# Fitting a nanobody to a BolA protein, side chain by side chain

A protein surface that mixes charges with hydrophobic groups poses a chemical problem: a partner has to cover the oily parts without depriving the charged ones of water or a counterion. The target here, a bacterial BolA family transcriptional regulator, presented such a surface, largely on β-strands. The binder was a nanobody, numbered sequentially along its chain. All structures and outcomes were computed, so experiments might show different effects on binding.

Target sequence: MTTAERIETILKERLHPAHLELRDESDRHKGHPGAASGGGHFNIFIVSAAFEGRSVLEQHRMVNEALRDLFGPDIHALALKTVPLSQWSSHSDAGPR

Starting nanobody: QVQLAESGGGLVQPGGSLRLSCSASGGLLILYDVGWYRQAPGKQRELVASIDRFADGKTNYADSVKGRFTISRDNVEKRVYLEMNNLKPEDTAVYYCNAKQFSREYWGQGTQVTVSS

Computed backbone of the complex, before any changes:
Amino acid sequence: MTTAERIETILKERLHPAHLELRDESDRHKGHPGAASGGGHFNIFIVSAAFEGRSVLEQHRMVNEALRDLFGPDIHALALKTVPLSQWSSHSDAGPR
Amino acid sequence: QVQLAESGGGLVQPGGSLRLSCSASGGLLILYDVGWYRQAPGKQRELVASIDRFADGKTNYADSVKGRFTISRDNVEKRVYLEMNNLKPEDTAVYYCNAKQFSREYWGQGTQVTVSS
């Protein structure tokens, strides 16, 4: 299972996202397995009802805690955009979700 | 519904600069892939610059504007900007803000940019 697949599985289990996008940016040096740094670089866009009523800092902390065991060997750097479900639903077009 | 509003257009001499601004009501631009498009009379609308919705915002530019135009997002003011430098007569067009999310797409009404000696 790739690190990206592990991240996705953990976040789906822990945070039940209404929407999740993951971009693996680790292969800026394609064809170079075993790059000097151990972990990968990931960019996450995640929408969850679990974020309601929480500051952006608290939302980021929830993601970091869910992925805690992956930091170091699997995740070197993580960029996050966290969105409470109410902000997603109220700023989407009026279709059912 | 999200409604987009552009501002910052105007008349400028060749070599001049303008900054376009896009804001949204009923929505937050930080949740969208945002692009600037332009359309000159009698021509098709073309993409000028875009910035995606991820935190570090990946950008893309039309070849004709690379090195002269810069798209950016201000997460505090919830706006997307297009800095246009070294403007040329061929940059004359109506400029539109566009916001996309899945199959949803919104357009502003446009702001006129005229580059004339």

At the start, the binder's CDR2 loop formed salt bridges from Asp52 to target Arg23 and from Arg53 to target Glu21, while its Phe54 lay across the strands. CDR1 met target Lys81 and Val83, and CDR3 met target His19, Trp88 and Asp93. Each candidate was made from the best design so far and compared with it.

## Leu28Ile

Leu28Ile in CDR1 left predicted affinity about the same and was not kept. Leucine had only grazed target Gln87, whereas isoleucine rested against it. Binder Leu31 and Tyr32 also gained contacts with target Phe45 and His91, respectively, but the extra packing brought no clear benefit.

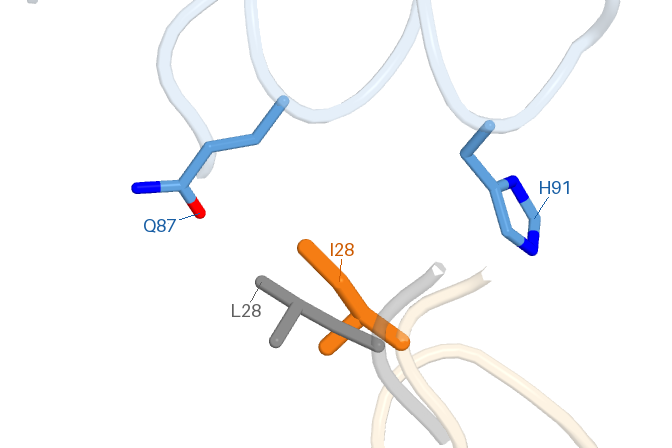
Leu28Ile near target Gln87 and His91, with the old side chain gray, the new one orange and target residues blue. Here and below, any dashes link polar atoms that lie close in one sampled model; some don't hold up in repeat predictions, and the text doesn't count them.

## Gly26Pro, Leu28Glu and Tyr32Arg

With Gly26Pro, Leu28Glu and Tyr32Arg in CDR1, the candidate came out far behind in the prediction. None of the original residues had much contact with the target, yet no reliable binding arrangement remained. Proline or the new charges may have disturbed the loop, though their effects could not be separated.

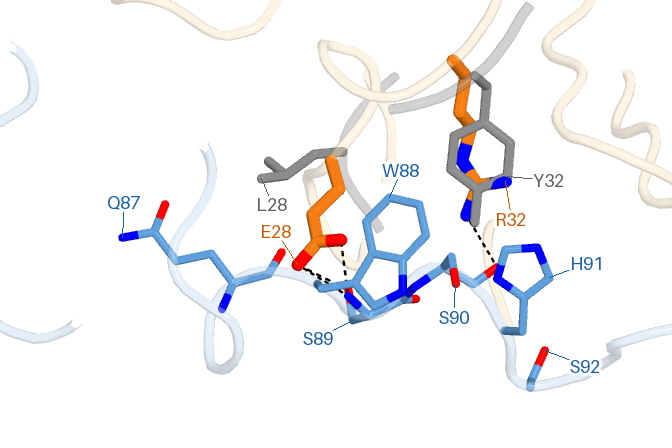
Leu28Glu and Tyr32Arg beside the target stretch from Gln87 to Ser92.

## Gly26Leu, Gly27Ser and Arg53Gln

Gly26Leu and Gly27Ser in CDR1, together with Arg53Gln in CDR2, made a much poorer predicted binder, whose placement was uncertain. The glycines had made no steady contact, but Arg53 had paired with target Glu21, packed against Phe45 and formed a backbone hydrogen bond to Lys81. Neutral glutamine cannot form a salt bridge, although losing the flexible glycines may also have mattered.

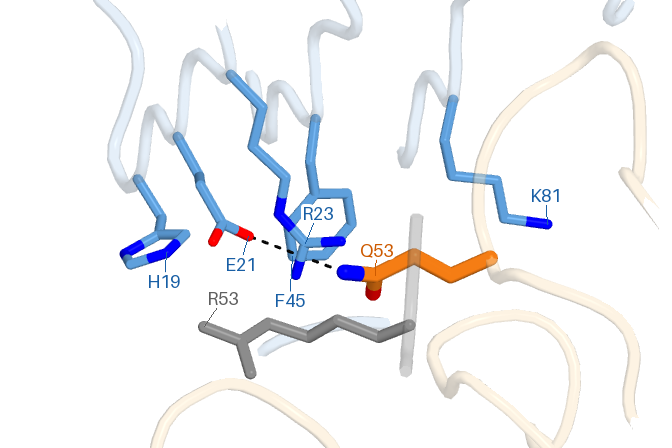
Arg53Gln with target His19, Glu21, Arg23, Phe45 and Lys81.

## Phe54Lys

Phe54Lys in CDR2 made the modelled interaction far weaker. The ring had covered target Glu21, Arg23, Asn43, Ile44 and Phe45; with lysine, no dependable complex emerged. A flexible, charged chain was probably a poor replacement for a flat hydrophobic face.

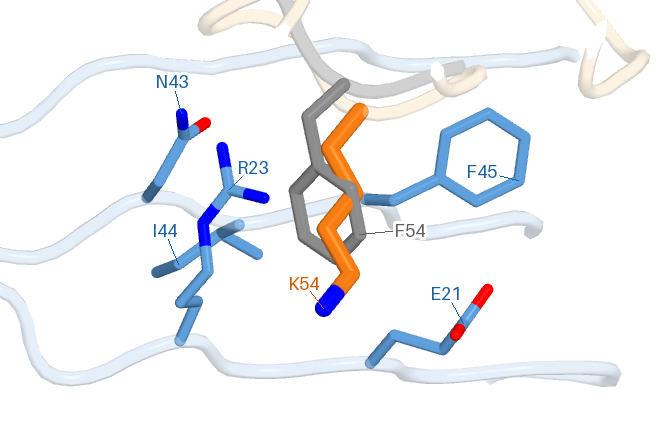
Phe54Lys laid onto the earlier pose, among target Glu21, Arg23, Asn43, Ile44 and Phe45.

## Arg104Lys

After Arg104Lys in CDR3, the candidate was level by the score and was set aside. Lysine preserved the salt bridge to target Asp93 and added packing there, suggesting that either positive group would serve. Binder Lys58 also moved near target Arg28, a like charge.

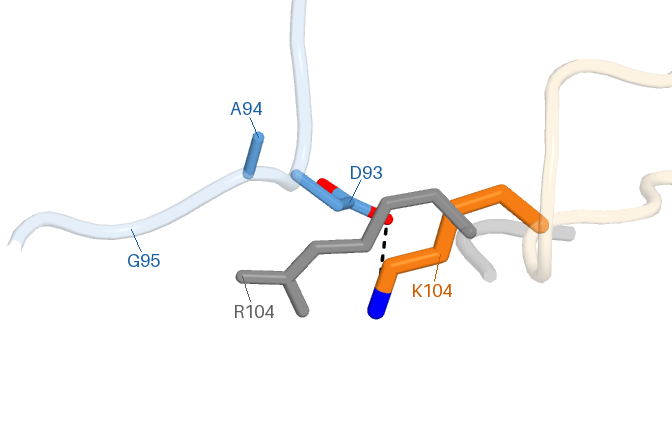
Arg104Lys beside target Asp93, Ala94 and Gly95.

## Ile30His

Ile30His in CDR1 raised predicted affinity and became the best design so far. The backbone hydrogen bond to target Lys81 survived, and histidine now packed against that residue too. A polar ring can lie along a lysine's hydrocarbon chain while tolerating water, which may explain the gain.

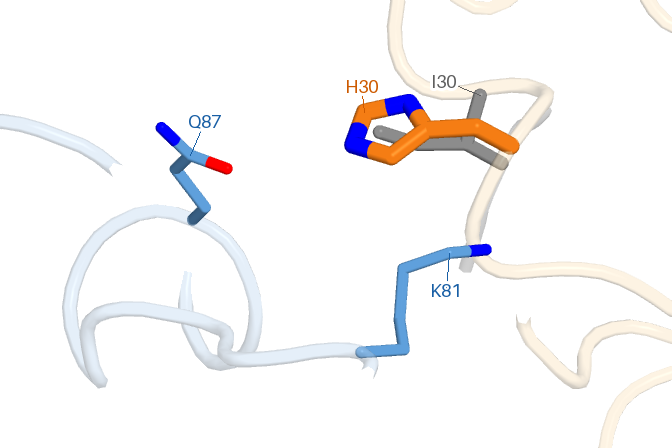
Ile30His with target Lys81 and Gln87.

## Phe54Lys with His30 present

Phe54Lys, now in the His30 design, was again far inferior by the score. The ring's contacts across the target strands gave way to an uncertain placement. The improvement in CDR1 evidently could not compensate.

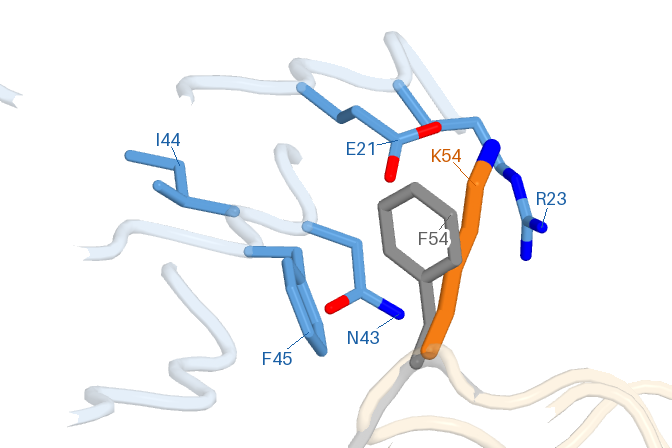
Phe54Lys laid onto the preceding design's pose, with target Glu21, Arg23, Asn43, Ile44 and Phe45.

## Asp56Glu

Asp56Glu in CDR2 came out ahead in the prediction and was carried forward with His30. Both acids sat near the like charge of target Glu25, so that repulsion was not removed. Glutamate, longer by one methylene, added packing against target Ala79 and a backbone hydrogen bond to Asn43. The benefit probably came from this closer fit.

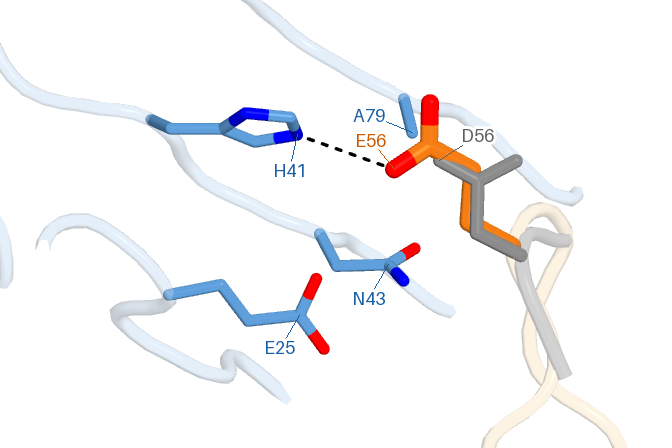
Asp56Glu among target Glu25, His41, Asn43 and Ala79.

## Tyr32Phe

The modelled interaction was essentially unchanged by Tyr32Phe in CDR1, so tyrosine stayed. By this stage it formed a hydrogen bond to target His91, which phenylalanine exchanged for packing. The hydroxyl appeared dispensable, perhaps because water competes well for hydrogen bonds at an interface's edge.

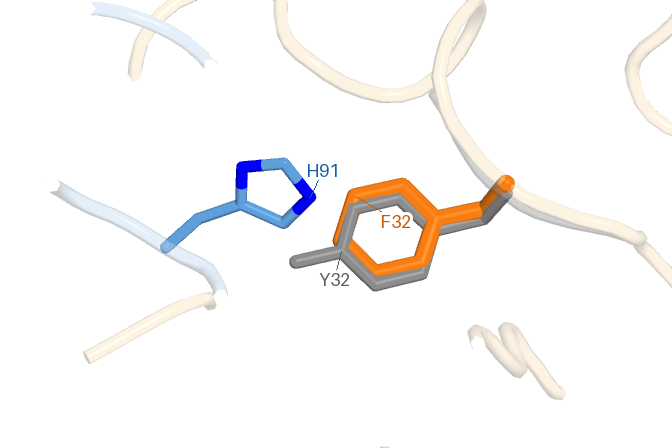
Tyr32Phe beside target His91.

## Ala55Asp

Predicted affinity was much lower with Ala55Asp in CDR2. Alanine had rested against target Leu80. With aspartate the binder shifted, forming a salt bridge to target Lys81 and hydrogen bonds to His60, Leu80 and Thr82.

Meanwhile, binder Asp52 lost its bridge to target Arg23, binder Arg53 approached that like charge, and binder Phe54 left target Glu21 and Arg23. The new polar contacts apparently could not repay what the shift had cost.

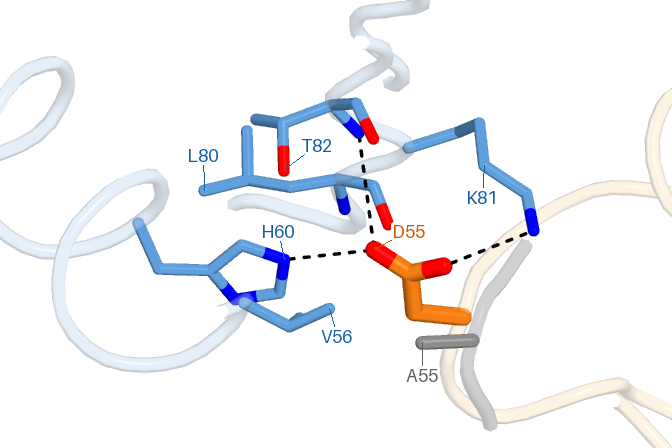
Ala55Asp, with the old binder laid onto the new pose, near target Val56, His60, Leu80, Lys81 and Thr82.

## Phe102Ile

Phe102Ile in CDR3 gave neither a better nor a poorer predicted binder, and phenylalanine was retained. Isoleucine kept the contact with target Trp88 but lost His19, and binder Arg104 left target Ser92. Hydrophobic contact with the tryptophan seemed sufficient, even without an aromatic ring.

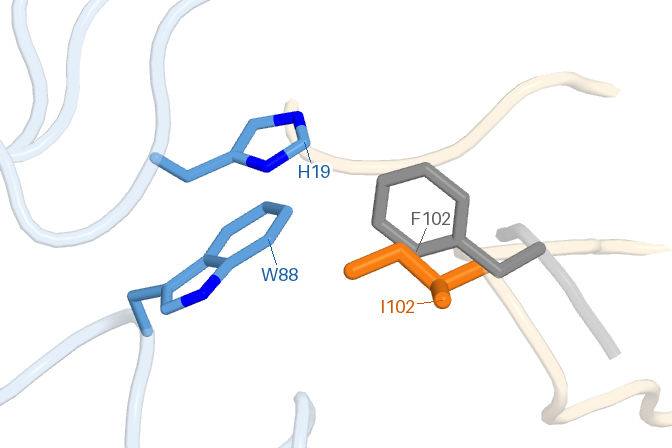
Phe102Ile with target His19 and Trp88.

## Phe54Tyr, Glu56Leu and Phe102Asn

Combining Phe54Tyr and Glu56Leu in CDR2 with Phe102Asn in CDR3 greatly weakened the modelled interaction. Tyrosine kept the ring's contacts and added a hydrogen bond to target Glu21. Leucine still met target Asn43 and Ala79, without the repulsion from Glu25. Asparagine, however, lost target His19 and Trp88. That was the most visible loss, but no single substitution could be blamed.

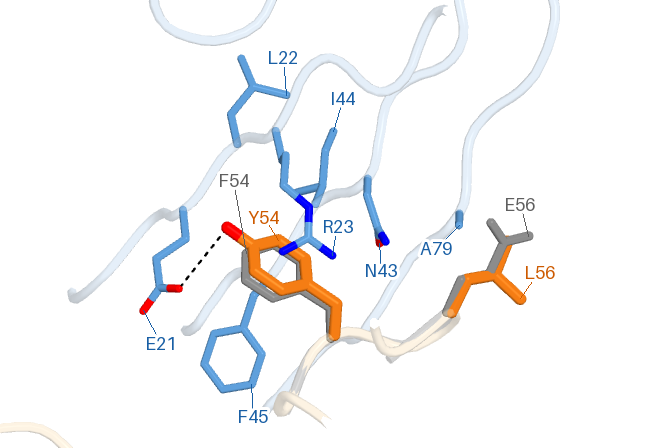
Phe54Tyr and Glu56Leu with target Glu21 through Arg23, Asn43 through Phe45, and Ala79.

## Lys58Gly

The Lys58Gly candidate, altered in CDR2, fell far behind in the prediction. Lysine had only brushed target Arg23 and Arg28, glycine made no lasting contact, and binder Arg104 lost target Ser92. These small changes did not explain so large a drop; glycine may have loosened the loop.

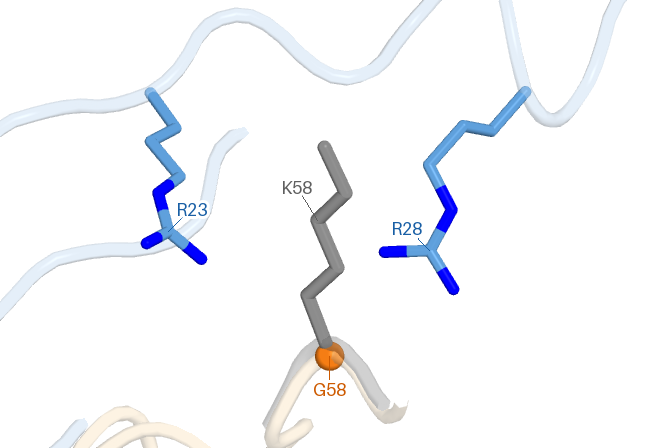
Lys58Gly near target Arg23 and Arg28.

## Phe54Tyr

On its own, Phe54Tyr produced a far poorer predicted binder. This time the pose shifted: the ring left target Glu21, formed a hydrogen bond to Arg23 and reached Ala79, Leu80 and Lys81. Binder Asp52 lost its salt bridge, and binder Glu56 lost its hydrogen bond to target Asn43. Both tyrosine candidates fared badly despite finding hydrogen bonds, suggesting that the hydroxyl was hard to accommodate.

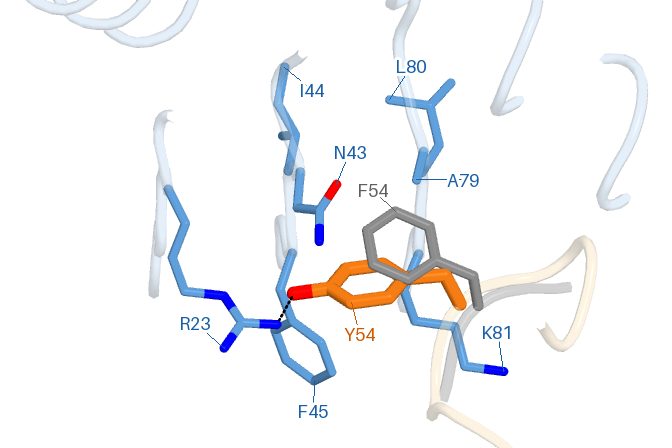
Phe54Tyr, with the old binder laid onto the new pose, near target Arg23, Asn43 through Phe45, and Ala79 through Lys81.

## Asp52Ser

Asp52Ser in CDR2 lowered predicted affinity sharply. The salt bridge to target Arg23 dwindled to a faint touch, and new packing between binder Arg104 and target Asp93 did not make up for it. As a lone substitution, this was good evidence that the target arginine favored a negative partner.

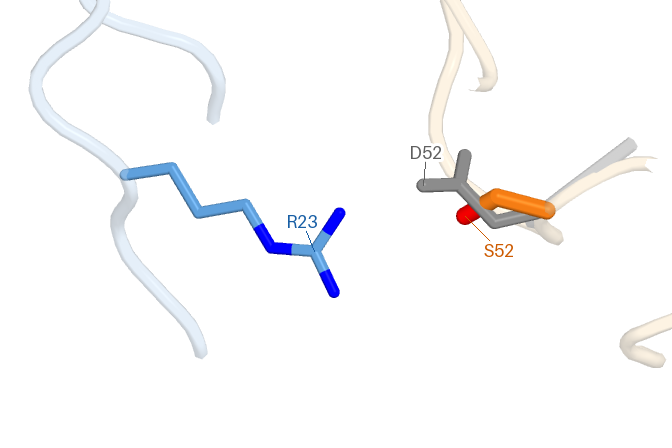
Asp52Ser facing target Arg23.

## Phe54Trp

By the score, Phe54Trp was greatly inferior. Where phenylalanine had fitted against the target strands, tryptophan yielded no trustworthy complex. Aromatic character alone was insufficient, and the double ring was probably too bulky.

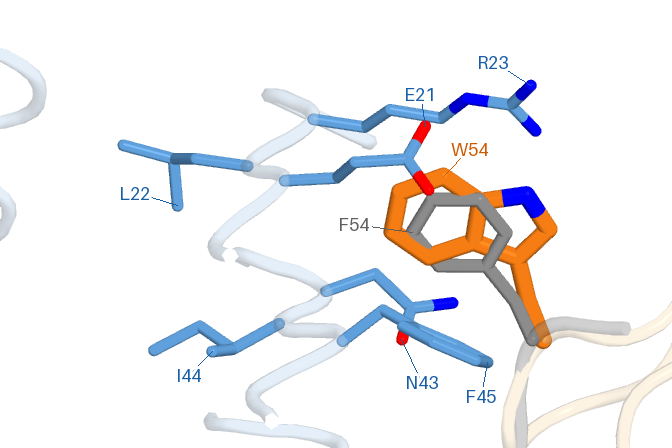
Phe54Trp with target Glu21 through Arg23 and Asn43 through Phe45.

## Leu31Ile, Asp52Ser and Ala55Asp

Leu31Ile in CDR1, with Asp52Ser and Ala55Asp in CDR2, left the modelled interaction much weaker. The original residues had met target Val83, Arg23 and Leu80, respectively, but this candidate could not be placed reliably. Both CDR2 substitutions had been damaging alone, so little could be learned about Ile31.

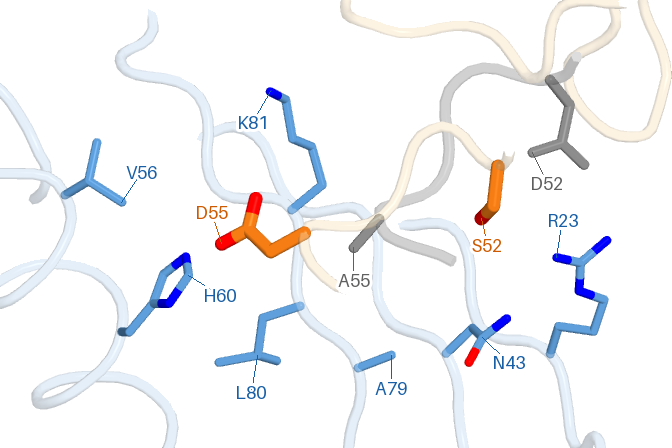
Asp52Ser and Ala55Asp with target Arg23, Asn43, Val56, His60 and Ala79 through Lys81.

## Ala55Thr

Ala55Thr gave a far lower predicted affinity. Alanine's contact with target Leu80 was replaced by no well-defined binding mode. Taken with the aspartate result, this suggested that polar side chains suited the position poorly, although threonine's branching could also have interfered.

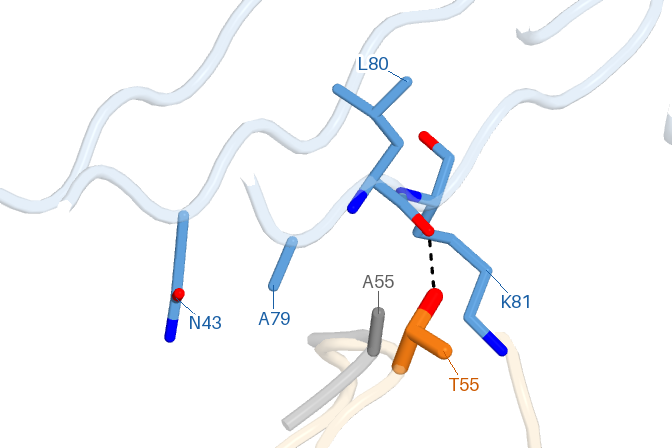
Ala55Thr near target Asn43, Ala79, Leu80 and Lys81.

## Leu31Val, Ala55Pro and Lys58Arg

Leu31Val in CDR1, with Ala55Pro and Lys58Arg in CDR2, came out far ahead in the prediction, and all three were kept. Valine held on to target Val83 and added Phe45 and Trp88. Proline extended alanine's contact with target Leu80 to Asn43, Ile44, Ala79 and Lys81. Arginine packed against target Arg23, despite the like charges of that residue and Arg28.

Elsewhere, binder Phe54 traded target Ile44 for Leu22, binder Leu28 left target His91, and binder Glu56 moved away from target Glu25. Broader nonpolar packing and a loop stiffened by proline were plausible reasons for the gain, but no substitution was tested alone.

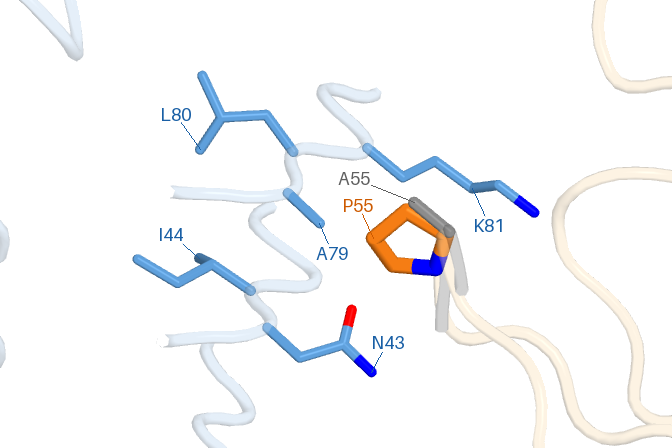
Ala55Pro against target Asn43, Ile44, Ala79, Leu80 and Lys81.

## The final design and what this target wants

The best design overall carried Ile30His, Leu31Val, Ala55Pro, Asp56Glu and Lys58Arg. It was a far better predicted binder than the starting nanobody, with a confidently modelled interface.

Final nanobody: QVQLAESGGGLVQPGGSLRLSCSASGGLLHVYDVGWYRQAPGKQRELVASIDRFPEGRTNYADSVKGRFTISRDNVEKRVYLEMNNLKPEDTAVYYCNAKQFSREYWGQGTQVTVSS

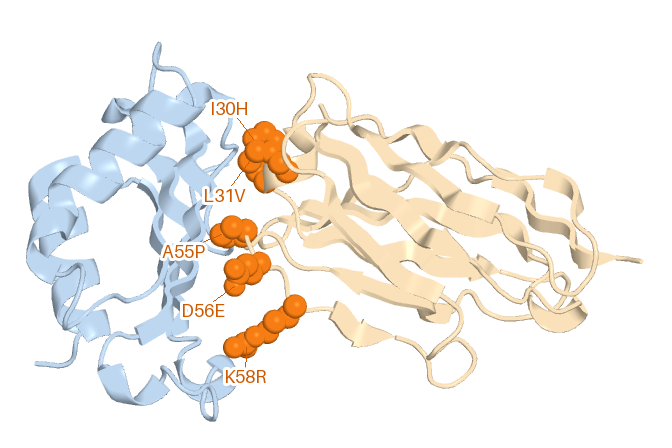
The whole final complex, target pale blue and binder pale orange, with side chains that differ from the start as orange spheres.

The predictions favored an interface centered on CDR2: phenylalanine at binder position 54 over the target strands, and an acid at 52 facing target Arg23. Binder Arg53 paired with target Glu21, although its contribution was never isolated. Around this core, they favored histidine at 30 beside target Lys81 and glutamate at 56 near target Asn43 and Ala79. Val31, Pro55 and Arg58 were favored as a set.

The binder's edges were more tolerant, accepting leucine or isoleucine at 28, tyrosine or phenylalanine at 32, phenylalanine or isoleucine at 102 against target Trp88, and either arginine or lysine at 104. The predictions argued against lysine, tyrosine or tryptophan at 54, aspartate or threonine at 55, serine at 52 and glycine at 58. New hydrogen bonds did not rescue candidates that displaced the central ring and broke the neighboring salt bridge.